Researcher: A tryptophan sits on a strand at this site in our target, a ricin B lectin domain-containing protein from Agaricineae.

The target sequence is: MVLCLIFSAIAAPAPGPTATSDPHARDYRPYNDGVSGERYFQIHPGYDETKCLDVRESGYADGTPVDIFDCNGTAAQNWVIQPGTTQVKVAGQNFCLDAGNPSNGLKMKIWTCYPGLPAQTWYYTDDKRIALKDQGYCLDLTNGNSANYEVMQVWKCTNGNTNQIWSV

The starting minibinder, 84 residues long, is: MSDDDLSEKQFAYLLGHLHHQLPDLTPEEIASMLESDDDDAVEAALASASSSSRSAFRKAKRAFRRLERGEGSAKELMRVLDKL

Co-folded model of the target and the binder:
Amino acid sequence: MVLCLIFSAIAAPAPGPTATSDPHARDYRPYNDGVSGERYFQIHPGYDETKCLDVRESGYADGTPVDIFDCNGTAAQNWVIQPGTTQVKVAGQNFCLDAGNPSNGLKMKIWTCYPGLPAQTWYYTDDKRIALKDQGYCLDLTNGNSANYEVMQVWKCTNGNTNQIWSV
Amino acid sequence: MSDDDLSEKQFAYLLGHLHHQLPDLTPEEIASMLESDDDDAVEAALASASSSSRSAFRKAKRAFRRLERGEGSAKELMRVLDKL
Repeated sequence: MVLCLIFSAIAAPAPGPTATSDPHARDYRPYNDGVSGERYFQIHPGYDETKCLDVRESGYADGTPVDIFDCNGTAAQNWVIQPGTTQVKVAGQNFCLDAGNPSNGLKMKIWTCYPGLPAQTWYYTDDKRIALKDQGYCLDLTNGNSANYEVMQVWKCTNGNTNQIWSV
Repeated sequence: MSDDDLSEKQFAYLLGHLHHQLPDLTPEEIASMLESDDDDAVEAALASASSSSRSAFRKAKRAFRRLERGEGSAKELMRVLDKL
């Protein structure tokens, strides 16, 4: 447990997205899009601080799988998340954990962040589940397998299912 | 902001649904297509999309443009989006 002394919070110096000057364009991005001044966390399956929720190969694009990987300190493993209602946003990027149309076994991906989109609206519970808000699906360690490259899924939230516990 | 405008969250909700339907377009392209009166340019931008995705976009745009003209409601638009 000596590694607890490593500063995991990394400043995210990226500027906001390039704004269009079109006066008719709606601003669909949040004022605080998570690019500046936010705190970042690694997200661990259960309490295994050696494994991290990961954007596969740092591929910051719509549809990139969200997997488990050995914690490596990269921005691809840093997330903006808070207790209660939250998006789960990739550090320094306008990409969010997205559940699409959820069903048991649906594979996780990142997608452009849209505030209020149900597929991107999570609830981080006091018992450390990352649930799709009001939908009954939880972020789930696929087959209980924390091997590198295992793509995460959603599954019906089930009390006592340790595959649905995520520590920050 | 006027009472007949979508909130930023409602517009993001609209855009998020359409981006799921049109994964090969950028959010900026989709937003531009929603506001456009150039039907030919919009149909050209949809040309590579599936028939169902094109139909979804047209339904959403119609409800969005009705709201902009004061002829519809945000509730109507949200109902259309929930059926996509």

How do they meet?

Modeller: Every structure and effect here is predicted, with no binding measured. The binder's first helix lies against that tryptophan, W111, and the target loop containing Y114 and P115.

Researcher: Binder H19 hydrogen-bonds to target D62 and Y114 and rests against W111 and Y114. Should H19Y count as a gain in binding?

Modeller: No, it is predicted to lose heavily. The candidate has no reliable pose, perhaps because tyrosine is too long to reproduce histidine's hydrogen bonds beside those rings.

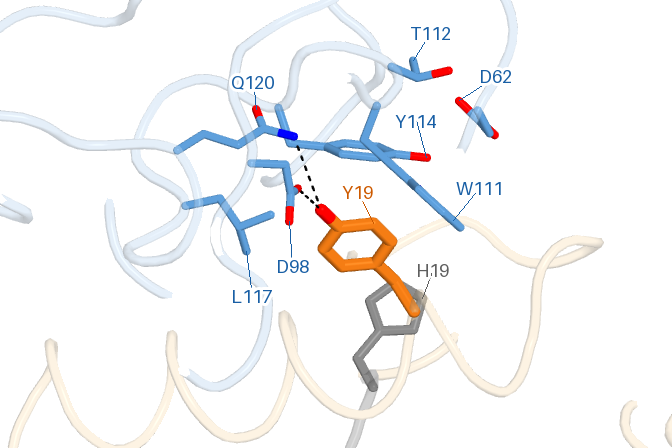
H19Y near target D62, W111 and Y114, with the old side chain gray, the new one orange and target residues blue. Throughout, dashed lines are the polar contacts of just the one model drawn; the discussion ignores those that don't recur across predictions.

Researcher: Binder L15 lies against target Y28 and Y114. Does L15G lose affinity?

Modeller: Yes, predicted affinity falls, and the placement becomes uncertain. Glycine removes the hydrophobic side chain and may also loosen the first helix.

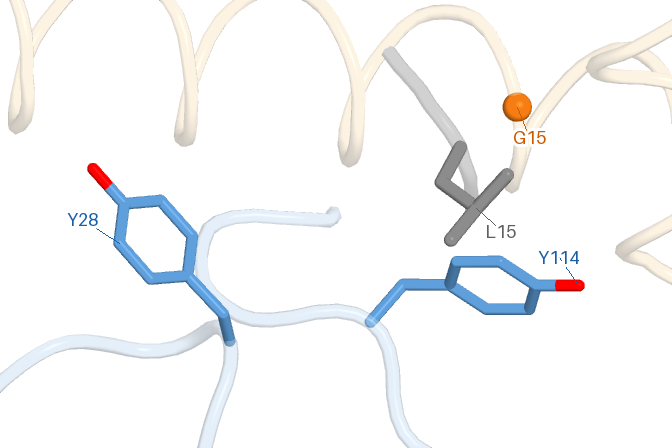
L15G beside target Y28 and Y114.

Researcher: Binder H20 hydrogen-bonds to target D98 and touches W111. Tell me plainly whether H20E helps or harms.

Modeller: It badly harms predicted binding, leaving no convincing pose. Glutamate's negative charge is probably repelled by D98.

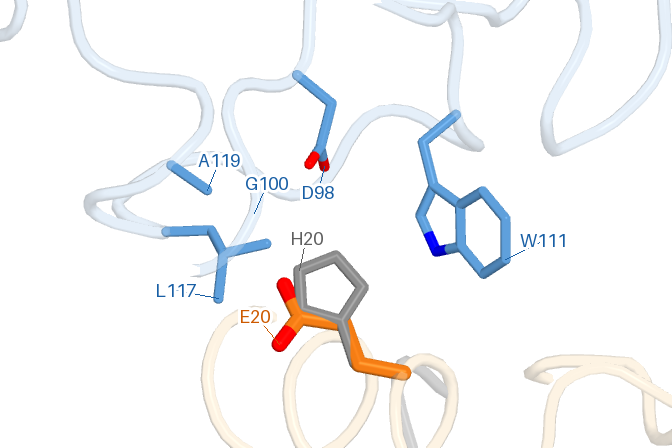
H20E laid onto the earlier pose, near target D98 and W111.

Researcher: Binder F11 contacts target Y28, while A12 contacts target Y114 and P115. Up, down or flat after F11Q with A12S?

Modeller: Predicted binding is up, making this the best design so far. The pose shifts and Q11 has no steady partner, while S12 touches Y114 and hydrogen-bonds to the P115 backbone. That bond may help, but neither substitution is tested alone.

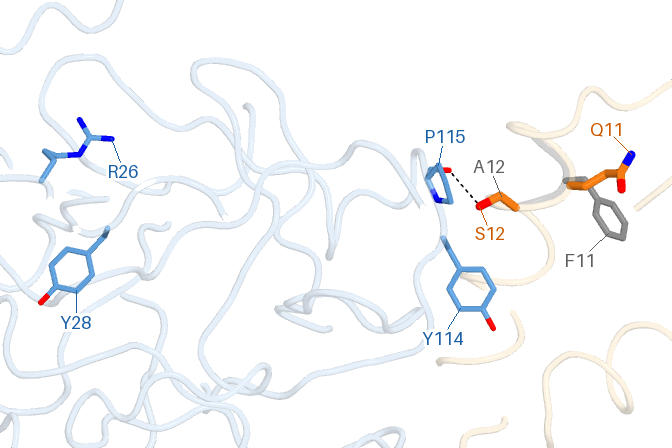
F11Q and A12S with target Y28, Y114 and P115.

Researcher: Binder S12 now holds that bond, and G16, a helical turn away, grazes target Y114 and L117. Is S12V with G16V a gain?

Modeller: No, a large loss is predicted, with no dependable pose. Valine lacks serine's hydroxyl and may crowd the target loop from position 16; either could be responsible.

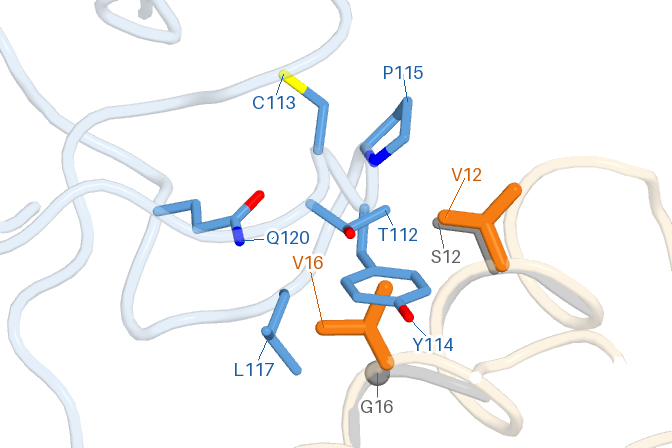
S12V and G16V laid onto the earlier pose, near target Y114, P115 and L117.

Researcher: Binder Y13 rests on target G116 and P118. Does Y13I lose affinity?

Modeller: No, predicted affinity rises greatly, and Y13I is carried forward. I13 touches only G116. A compact hydrophobic side chain may fit this loop better, though the contacts alone don't explain the gain.

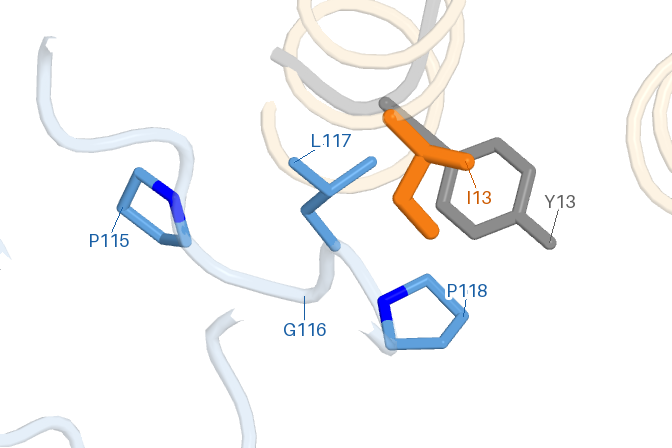
Y13I beside target G116 and P118.

Researcher: Binder S12 bonds to the target's P115 backbone, and H19 now hydrogen-bonds to target W111 and Y114. Does S12F with H19Y help or harm?

Modeller: It severely harms modelled binding, and no clear pose emerges. H19Y was already damaging alone, so phenylalanine's share is unknown.

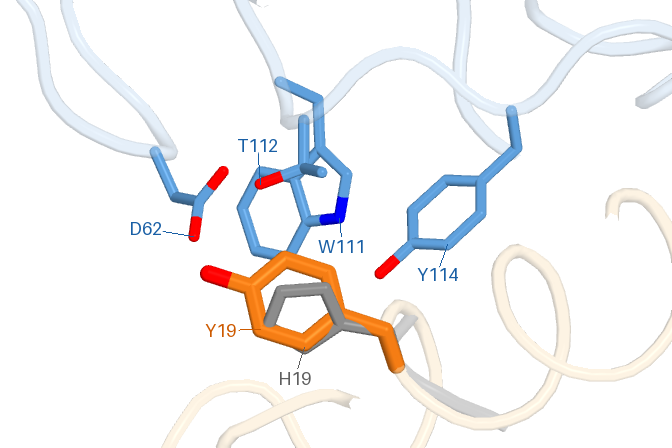
H19Y laid onto the earlier pose, near target W111 and Y114.

Researcher: Binder G16 skims target Y114 and L117, while H20 engages target D98 and W111. Is G16I with H20M likely to hurt?

Modeller: Yes, the predicted damage is large, with no trustworthy placement. Methionine cannot replace the hydrogen bond to D98, and isoleucine may not fit where glycine does.

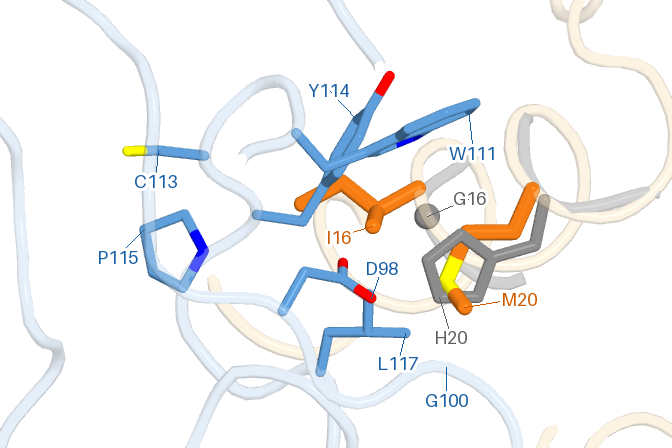
G16I and H20M laid onto the earlier pose, near target D98, W111, Y114 and L117.

Researcher: In the binder's first helix, K9 touches target G116 and H17 touches target L117. Up, down or flat after K9E with H17I?

Modeller: Up, in the prediction, and both join the best design so far. E9 still meets G116, I17 only brushes L117, and binder E68 in the fourth helix gains contact with target M1. That added contact might contribute, but the substitutions' effects can't be separated.

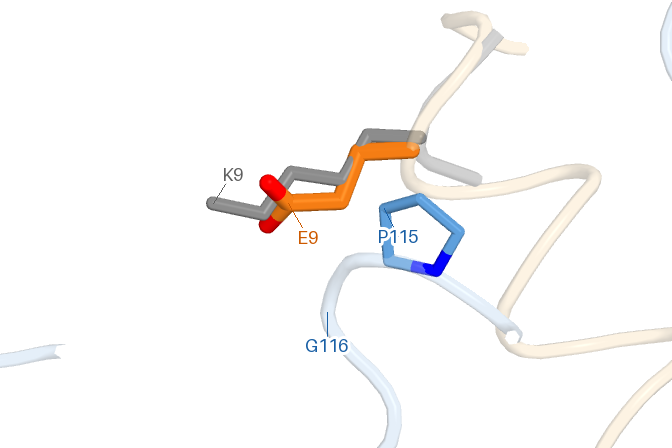
K9E near target P115 and G116, with the old binder laid onto the new pose.

Researcher: Binder H19 still bonds to and rests against target W111 and Y114. Should H19Y count as a gain in this background?

Modeller: No, predicted binding again drops sharply, without a reliable pose. Histidine's size and hydrogen-bonding geometry seem to matter more than simply having a ring.

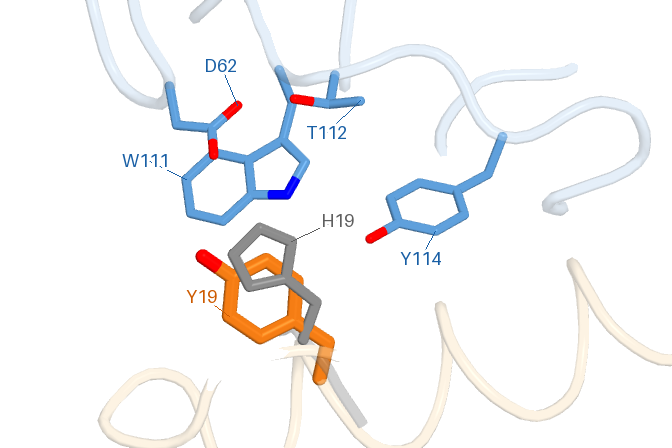
H19Y among target D62, W111, T112 and Y114.

Researcher: Binder L14 only just reaches target L3. Does L14M lose affinity?

Modeller: No, predicted affinity is about the same, and L14 stays. The pose shifts, M14 finds no steady partner, and binder A31 leaves target F7. Position 14 looks peripheral.

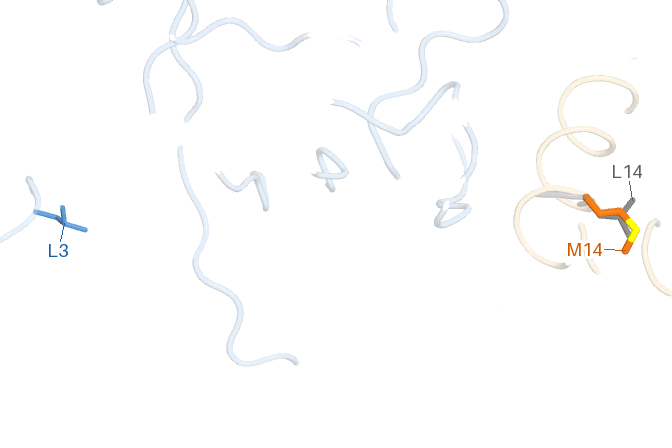
L14M beside target L3.

Researcher: Binder E8 has no lasting target contact, while S12 bonds to target P115. Plainly, does E8P with S12K help or harm?

Modeller: It greatly harms predicted binding, and the pose is unresolved. Proline could disrupt the first helix, and lysine is probably too long to mimic serine's backbone bond.

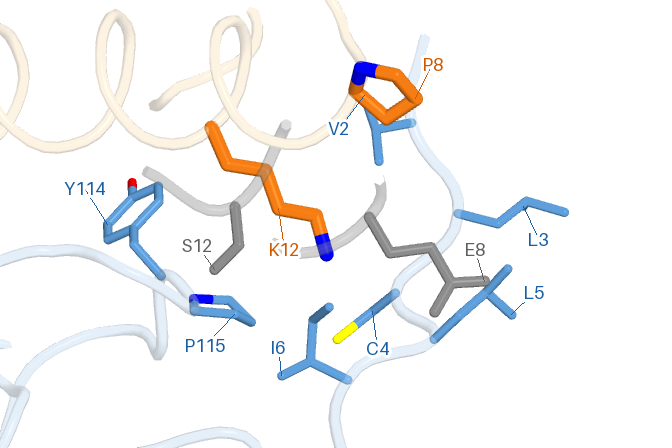
E8P and S12K with target L3, I6, Y114 and P115.

Researcher: Binder Q11 now leans on target I6. Is Q11Y likely to hurt the interaction?

Modeller: No, it is expected to stay about the same, so Q11 remains. Y11 has no steady contact in the shifted pose. Binder L15 leaves target I6, and binder E28 and A31 leave target F7, suggesting those contacts are dispensable.

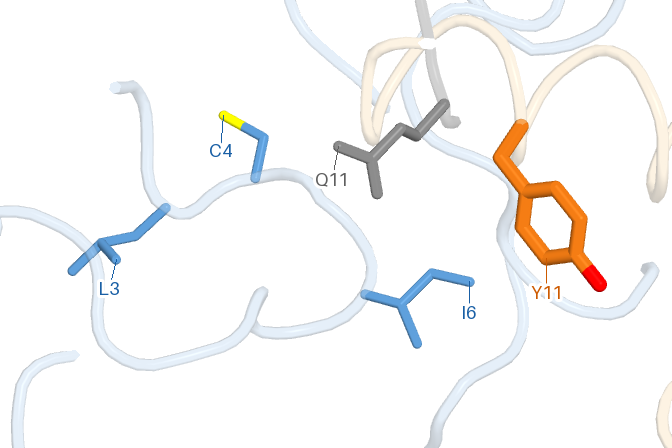
Q11Y near target L3, C4 and I6.

Researcher: Binder D3, in a loop, has no regular partner, and I13 sits against target G116. Up, down or flat after D3W with I13S?

Modeller: Far down, by prediction. W3 makes no steady contact, and S13 scarcely reaches target G116 and L117. The pose shifts, shedding the same I6 and F7 contacts as with Q11Y. Lost hydrophobic packing at position 13 therefore seems a likelier cause, though D3W can't be excluded.

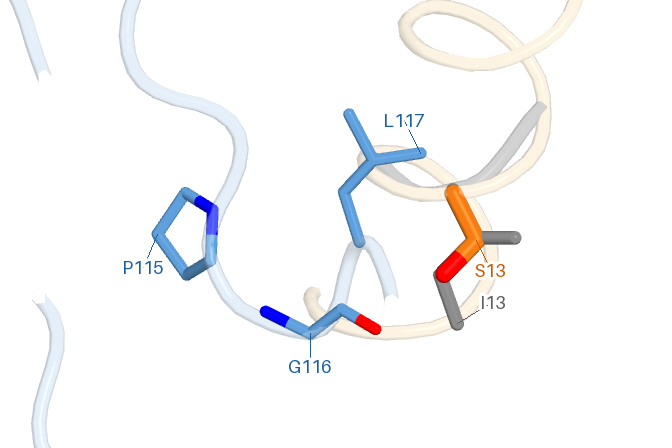
I13S beside target P115, G116 and L117.

Researcher: Binder S12 bonds to target P115, and E28, in the second helix, touches target F7. Is S12L with E28F a gain?

Modeller: No, computed binding weakens. L12 lies against target Y114 and P115, and F28 still meets F7. The missing backbone hydrogen bond is a plausible cause, but it isn't isolated.

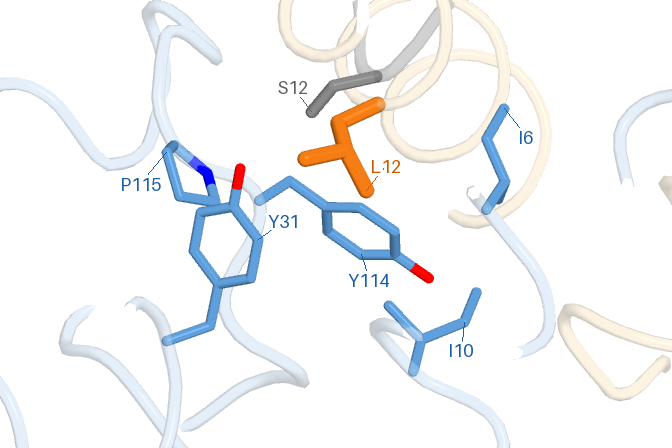
S12L near target I6, Y114 and P115.

Researcher: Binder H20 engages target D98 and W111, and E28 rests on target F7. Does H20Y with E28D lose affinity?

Modeller: Yes, predicted affinity falls. Y20 keeps the D98 hydrogen bond and touches target D98, W111 and L117, but binder H19 loses its bond to W111, and D28 has no steady contact. The larger ring may disturb its neighbour, though the shorter acid could also matter.

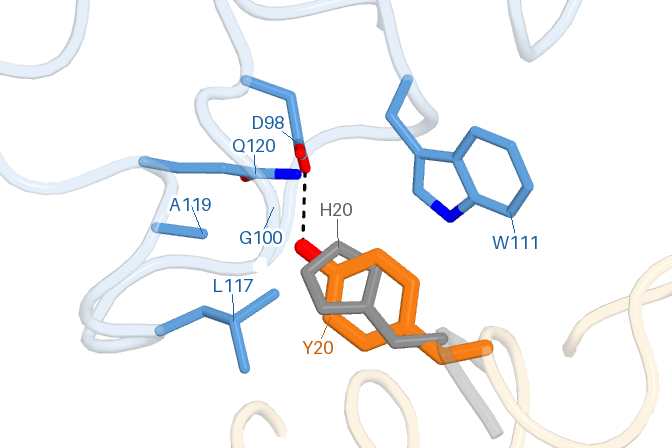
H20Y among target D98, W111 and L117.

Researcher: Binder S12 bonds to target P115, and H19 to target W111 and Y114. Does S12A with H19Y help or harm?

Modeller: It harms predicted binding severely, leaving no credible pose. Alanine removes serine's hydroxyl, but H19Y alone could account for this.

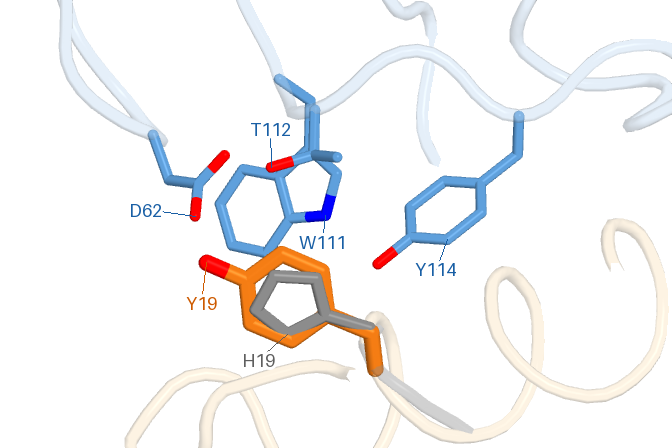
H19Y laid onto the earlier pose, beside target D62, W111 and Y114.

Researcher: Which candidate is best overall?

Modeller: The one carrying K9E, F11Q, A12S, Y13I and H17I. It is predicted to bind far better than the start, with a confidently modelled interface.

Its sequence is: MSDDDLSEEQQSILLGILHHQLPDLTPEEIASMLESDDDDAVEAALASASSSSRSAFRKAKRAFRRLERGEGSAKELMRVLDKL

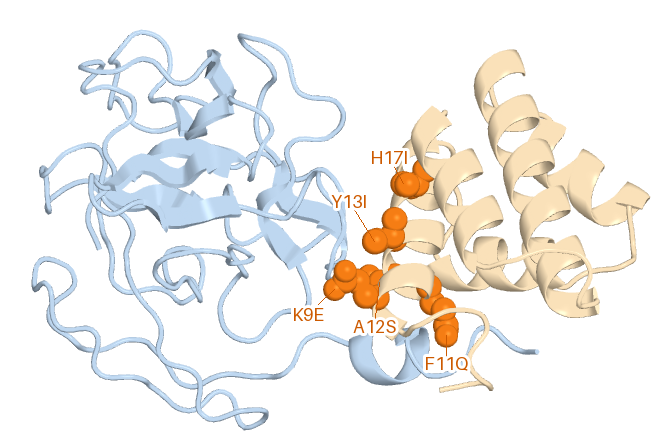
The final complex, with the target pale blue, the binder pale orange and side chains that differ from the start as orange spheres.

Researcher: What does this target want from a binder?

Modeller: The predictions favor an interface carried by the binder's first helix. Histidine at 19 hydrogen-bonds to target W111 and Y114, and histidine at 20 to target D98. Along the target's loop, they favor leucine at 15 against Y114 and a compact hydrophobic isoleucine at 13 against G116. Serine at 12, bonding to the target's P115 backbone, and glycine at 16 also look preferable, though that evidence comes from paired substitutions, as it does for binder E9 and I17. Binder positions 11 and 14 appear more tolerant.

The predictions disfavor tyrosine at 19, glutamate at 20 and glycine at 15. Less certainly, they argue against bulk at 12 or 16 and a small polar side chain at 13.